User: What is the starting design, and how does it sit on ornithine aminotransferase?

Target: MLVIKPGQHGSTFGGYPLACAVSKASLEVIQEENLAQRSFVLGEKFRTALRNIQHPMLKLVRGKGLLNAIVVEPKNGYEAWDICLKLKDKGVLCKPTHRHIIRLAPPLVITEDQLMEVTDIINSVFNEI

Starting nanobody: DVQLQESGGGSVQAGGSLTLSCTASGLISNLDYFGWYRQAPGKERELIATIIFGVITMYKDSVQGRFIITRDNTGDNTKSTVTLQMNRLKPEDTAVYYCNTEDMVTDEETWGQGTRVTVSS

Predicted starting complex, target first:
Amino acid sequence: MLVIKPGQHGSTFGGYPLACAVSKASLEVIQEENLAQRSFVLGEKFRTALRNIQHPMLKLVRGKGLLNAIVVEPKNGYEAWDICLKLKDKGVLCKPTHRHIIRLAPPLVITEDQLMEVTDIINSVFNEI
Amino acid sequence: DVQLQESGGGSVQAGGSLTLSCTASGLISNLDYFGWYRQAPGKERELIATIIFGVITMYKDSVQGRFIITRDNTGDNTKSTVTLQMNRLKPEDTAVYYCNTEDMVTDEETWGQGTRVTVSS
Repeated sequence: MLVIKPGQHGSTFGGYPLACAVSKASLEVIQEENLAQRSFVLGEKFRTALRNIQHPMLKLVRGKGLLNAIVVEPKNGYEAWDICLKLKDKGVLCKPTHRHIIRLAPPLVITEDQLMEVTDIINSVFNEI
Repeated sequence: DVQLQESGGGSVQAGGSLTLSCTASGLISNLDYFGWYRQAPGKERELIATIIFGVITMYKDSVQGRFIITRDNTGDNTKSTVTLQMNRLKPEDTAVYYCNTEDMVTDEETWGQGTRVTVSS
């Protein structure tokens, strides 16, 4: 996605290779910064929604951008693996680490609506156990 | 590259206390999981305590209330020490105790060499 700021002048260099390269590099930096900002904003929304899940097994939600971890305390025969299997059955792929950590890395292209649907699915899995 | 060094094992009378230490060195910035395991003779290695993200602690029922796991990061970011304070020790706590960690980015698991704890009645 290209982002062009208001007030950016059209090129007066008539296709000079140096001027074109500088302009292209500037736009690519803006696009990368916007993707980083998007990752940060969506990640914070995701973790906020996960922290609202009311369940005794859910101990901590951590993450940076769209790289997230849920820490669970195994209870009543359920551990991180079992939760990941239930999530997979509902179309949410995650990775358990040991018995306690569920790693979730939504793709960068995920929409906010899709992300919130994922949080709803995670909440529903916790409600089943 | 992560290296774990355990220390603090030894012999103690029942009812006594010991403090085990596990010093992690090397590339420690992604070490968000630490566990203490133990293995008694003829038994499987079992997880007894874990500390996750430096704040969430969990214990096996047999040690809950007697053992305390903590993590302290020094200010140089090249070392982290995880301790296991073991109180009111029982003969059944006799085992080799192992420290374990996993790098959450690379998925590399590292184990210490173990430190022996003997609790005599």

Expert: All structures here are predicted, and every verdict on binding is calculated from them, not measured. Numbering runs sequentially along each chain, not by an antibody scheme.

The binder's CDR2 lays Ile52, Phe53, Ile56 and Met58 over target strands around Leu60 and Val71. Its CDR1 Tyr33 rests against the target's His98 and Ile101. In CDR3, Glu102 hydrogen-bonds to target His98, Met104 holds target Arg103 through a backbone hydrogen bond, and Asp107 forms salt bridges with target Lys95 and Arg103.

User: What happens if the binder takes Tyr33 to Trp, Ile52 to Met, Val55 to Ile and Ile56 to Pro?

Expert: Predicted binding is reduced. Tyr33, Ile52 and Ile56 all lie against the target beforehand, and the new design has no reliable placement. Proline may distort CDR2, but no single edit can be blamed.

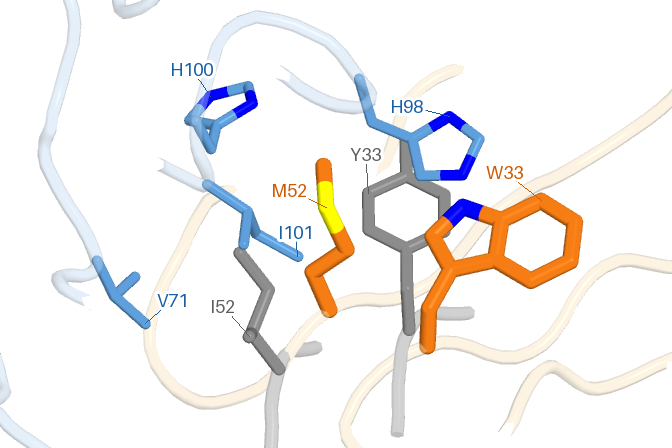
Ile52 to Met and Tyr33 to Trp near target Val71, His98 and Ile101, with old side chains gray, new ones orange and target residues blue. In every panel, a dashed line is a polar contact in that particular model; the discussion ignores those that don't recur across predictions.

User: And Tyr33 to Thr, Asn100 to Val and Asp107 to Phe?

Expert: The calculation disfavors them. No dependable pose emerges, though losing both the ring against target His98 and the charge facing target Lys95 and Arg103 could explain it.

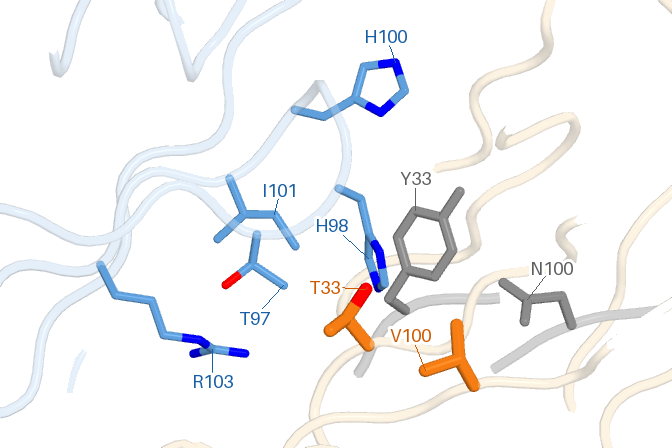
Tyr33 to Thr and Asn100 to Val beside target His98 and Ile101.

User: What about Tyr33 to Ser with Phe53 to Glu?

Expert: The pair is expected to hurt. Phe53 covers target Leu60, Arg62, Ala69 and Val71, a mostly nonpolar patch that probably suits a carboxylate poorly. However, two rings go at once, and the new placement is uncertain.

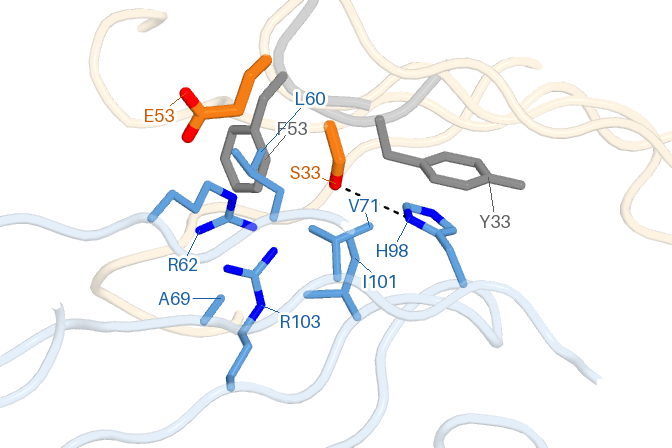
Phe53 to Glu and Tyr33 to Ser with target Leu60, Val71 and His98.

User: Ile56 to Val alone?

Expert: The modelled interaction gets stronger, making this the working design. One carbon shorter, valine keeps target Leu60 and Val71 but no longer reaches Lys59. It may fit more comfortably, though the contacts show no obvious gain.

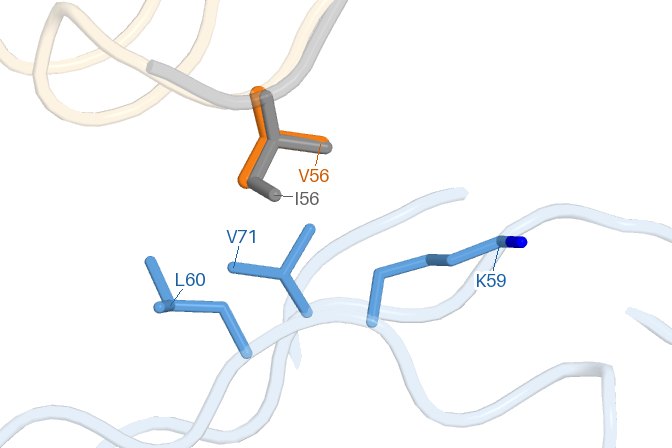
Ile56 to Val beside target Lys59, Leu60 and Val71.

User: Suppose we add Asp32 to Phe, Gly54 to Asp, Val56 to Ile and Met58 to Ile?

Expert: That is predicted to be deleterious. Binder residues 32 and 54 have no lasting contact beforehand, while Met58 lies against target Glu73 and His100. Reversing the valine edit may contribute, but without a trustworthy pose the cause stays open.

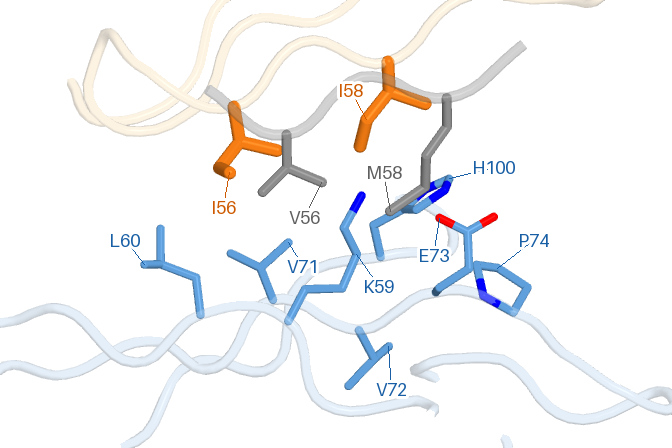
Met58 to Ile and Val56 to Ile near target Leu60, Val71 and His100.

User: How does Ile52 to Val fare?

Expert: Predicted binding is sharply reduced. Ile52 nestles among target Val71, His100 and Ile101, and with valine the binder finds no convincing position. This spot seems to need isoleucine's full reach.

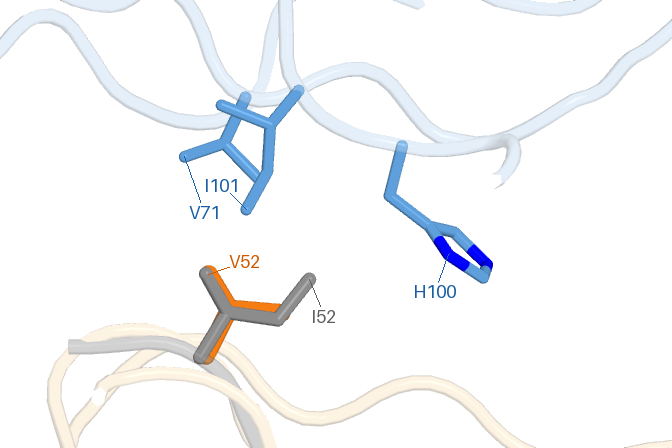
Ile52 to Val among target Val71, His100 and Ile101.

User: Tyr33 to Leu, Thr50 to Val and Asp107 to Gly?

Expert: These are strongly disfavored by the calculation. Thr50 only grazes target His100, so losing Tyr33's ring or Asp107's salt bridges looks likelier to matter, although no clear pose remains to check.

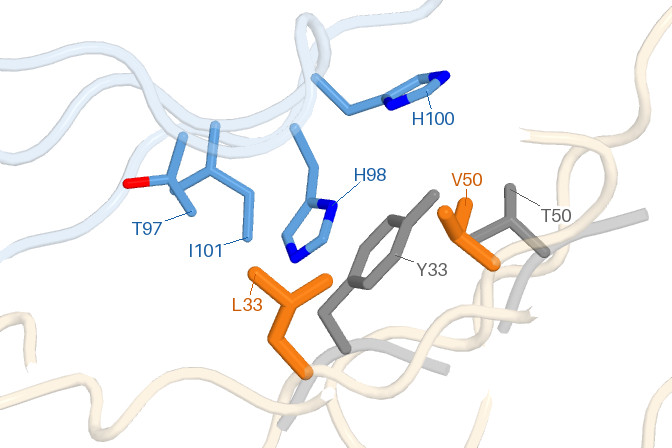
Tyr33 to Leu and Thr50 to Val near target His98, His100 and Ile101.

User: What of Tyr33 to Phe, Ile52 to Leu, Val55 to Leu and Glu109 to Lys?

Expert: The modelled interaction gets much weaker, and the placement is unresolved. Leucine branches differently from isoleucine and may fit poorly beside target Val71. The missing tyrosine hydroxyl, or a new positive charge near target His98, could also contribute.

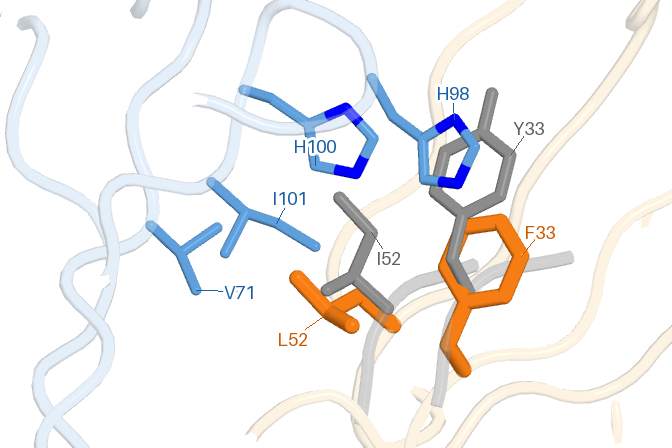
Ile52 to Leu and Tyr33 to Phe with target Val71, His98 and Ile101.

User: And Ser29 to Phe, Val55 to Glu, Met58 to Phe and Met104 to Leu?

Expert: Predicted binding is improved, and all four join the working design. Where Val55 merely brushes target Leu60, glutamate lies against it and forms a salt bridge with target Arg62. Phe58 adds target Val71 to methionine's partners, Glu73 and His100. Leu104 preserves the earlier contacts, and Phe29 makes no steady ones. The charge pair and broader ring are plausible contributors, but neither is isolated.

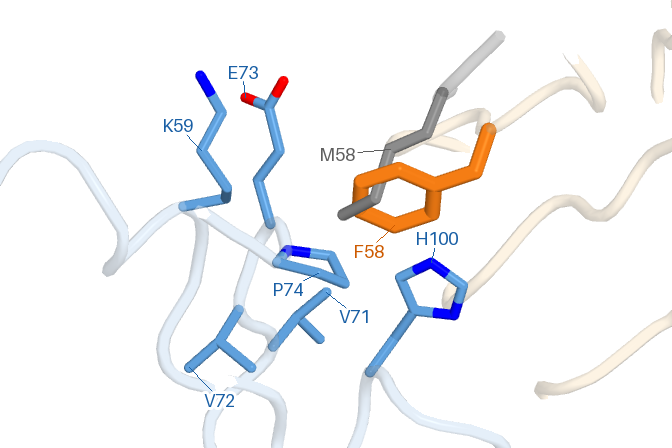
Met58 to Phe beside target Val71, Glu73 and His100.

User: What do Glu102 to Tyr, Val105 to Ala and Glu109 to Asp do?

Expert: They are expected to help, and are carried forward. Tyr102 trades a hydrogen bond to target His98 for packing against Thr97 and His98, while Asp109 now hydrogen-bonds to that histidine. Ala105 gains a backbone hydrogen bond to target Arg103.

CDR3 appears to resettle: Leu104 moves from target Ile101 to Leu67 and Ala69, and Asp107 loses its salt bridge to target Arg103.

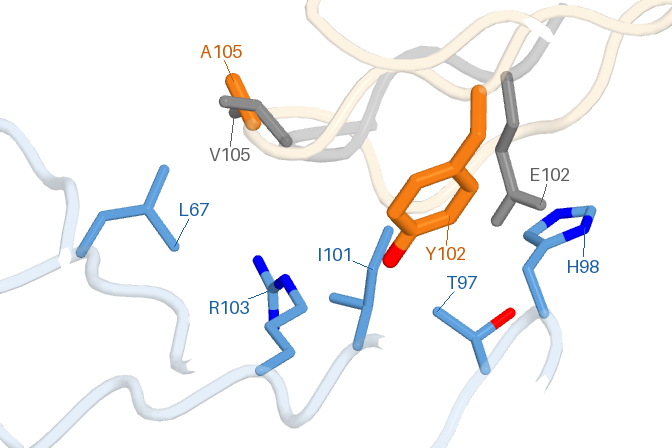
Glu102 to Tyr and Val105 to Ala near target Thr97, His98 and Arg103.

User: Ile28 to Val with Asp103 to Ser?

Expert: The calculation favors this pair, so both enter the working design. Neither position steadily touches the target before or after, and binder Tyr37 loses a hydrogen bond to target His98. The contacts don't explain the gain.

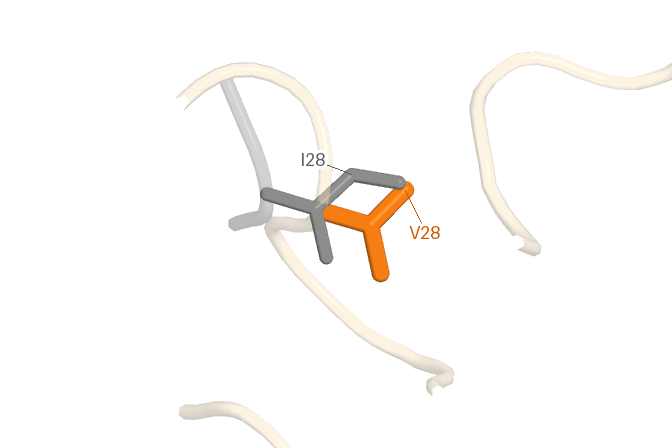
Ile28 to Val, with no target residue close enough to draw.

User: How about Glu55 to Gln, Tyr102 to Leu, Ala105 to Val and Asp109 to Ser?

Expert: They are predicted to be highly deleterious. Gln55 offers target Arg62 a hydrogen bond in place of a salt bridge. Leu102 hardly reaches target Thr97 and His98, and binder residues 100 and 109 both lose their hydrogen bonds to His98. Leu104 slips back toward target Ile101. The loosened hold on His98 may matter, but these changes can't be separated.

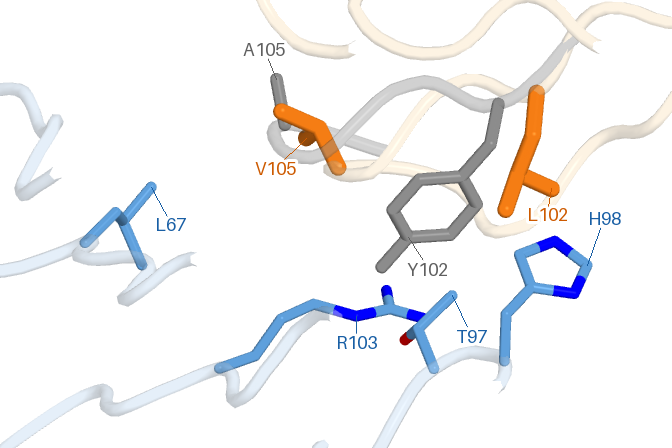
Tyr102 to Leu and Ala105 to Val near target Thr97, His98 and Arg103.

User: Phe58 to Tyr?

Expert: Predicted binding is greatly reduced, leaving no credible pose. Phe58 sits against target Val71, Glu73 and His100. Since methionine is also accommodated there, the site may want a nonpolar side chain and lack room or a partner for the hydroxyl.

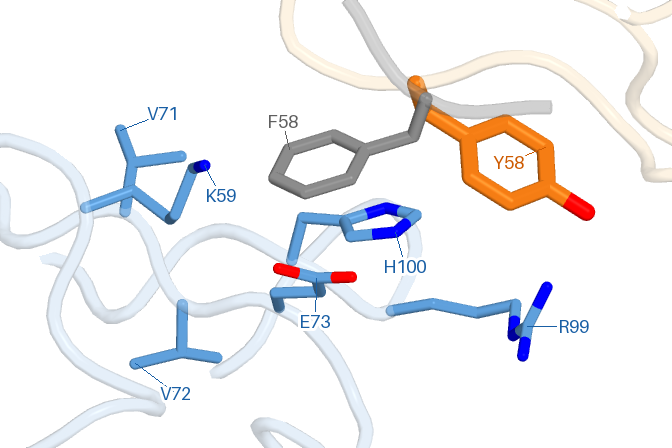
Phe58 to Tyr beside target Val71, Glu73 and His100.

User: Ile52 to Lys?

Expert: This is expected to hurt badly. The binder can't be placed reliably, perhaps because a long, charged side chain cannot reproduce isoleucine's snug fit against target Val71, His100 and Ile101.

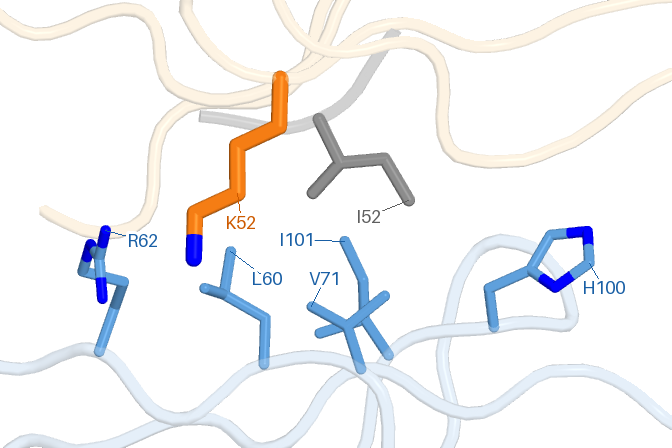
Ile52 to Lys, laid onto the earlier design's pose, near target Val71, His100 and Ile101.

User: And Tyr102 to Gln with Leu104 to Phe?

Expert: The modelled interaction gets far weaker. Gln102 leaves target Thr97 and His98 to hydrogen-bond with Arg103, and binder Asn100 loses its bond to target His98. Phe104 keeps the backbone hydrogen bond and reaches target Asn68, but stops packing against Arg103. Either edit could be responsible.

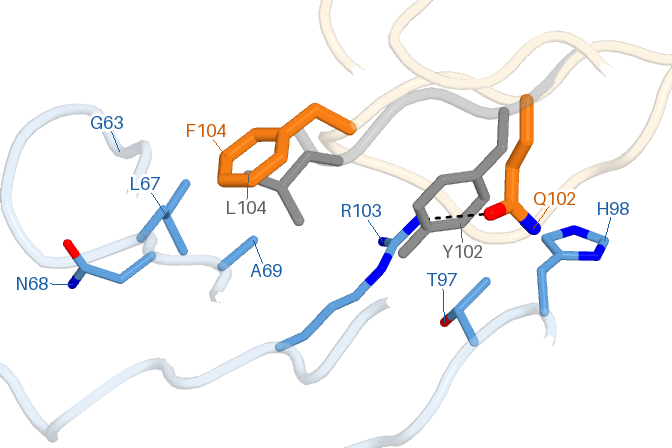
Leu104 to Phe and Tyr102 to Gln near target Leu67, His98 and Arg103.

User: Which design comes out best, and what does this target want?

Expert: The working design that gained Val28 and Ser103 is best. Its predicted binding is far better than the start's, with moderate confidence in the interface.

Final nanobody: DVQLQESGGGSVQAGGSLTLSCTASGLVFNLDYFGWYRQAPGKERELIATIIFGEVTFYKDSVQGRFIITRDNTGDNTKSTVTLQMNRLKPEDTAVYYCNTYSLATDEDTWGQGTRVTVSS

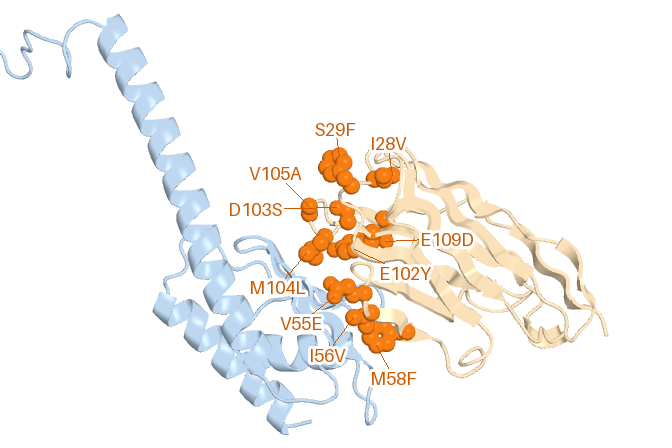
The final complex, with the target pale blue, the binder pale orange and side chains that differ from the start as orange spheres.

The predictions favor a nonpolar CDR2 over target Leu60 and Val71: isoleucine at 52, phenylalanine at 53 and 58, and valine at 56, with Glu55 alongside to meet target Arg62. Around target His98, they favor the binder's Tyr33 and Tyr102 rings plus hydrogen bonds from Asn100 and Asp109. Binder Leu104 covers target Leu67 and Ala69 while its backbone bonds to Arg103, and binder Asp107 pairs with target Lys95.

The clearest things to avoid, each isolated by a single edit, are shortening or charging Ile52 and adding a hydroxyl to Phe58. Replacing Tyr33, Phe53, Tyr102 or Asp107 is also disfavored, though that evidence comes only from combined edits.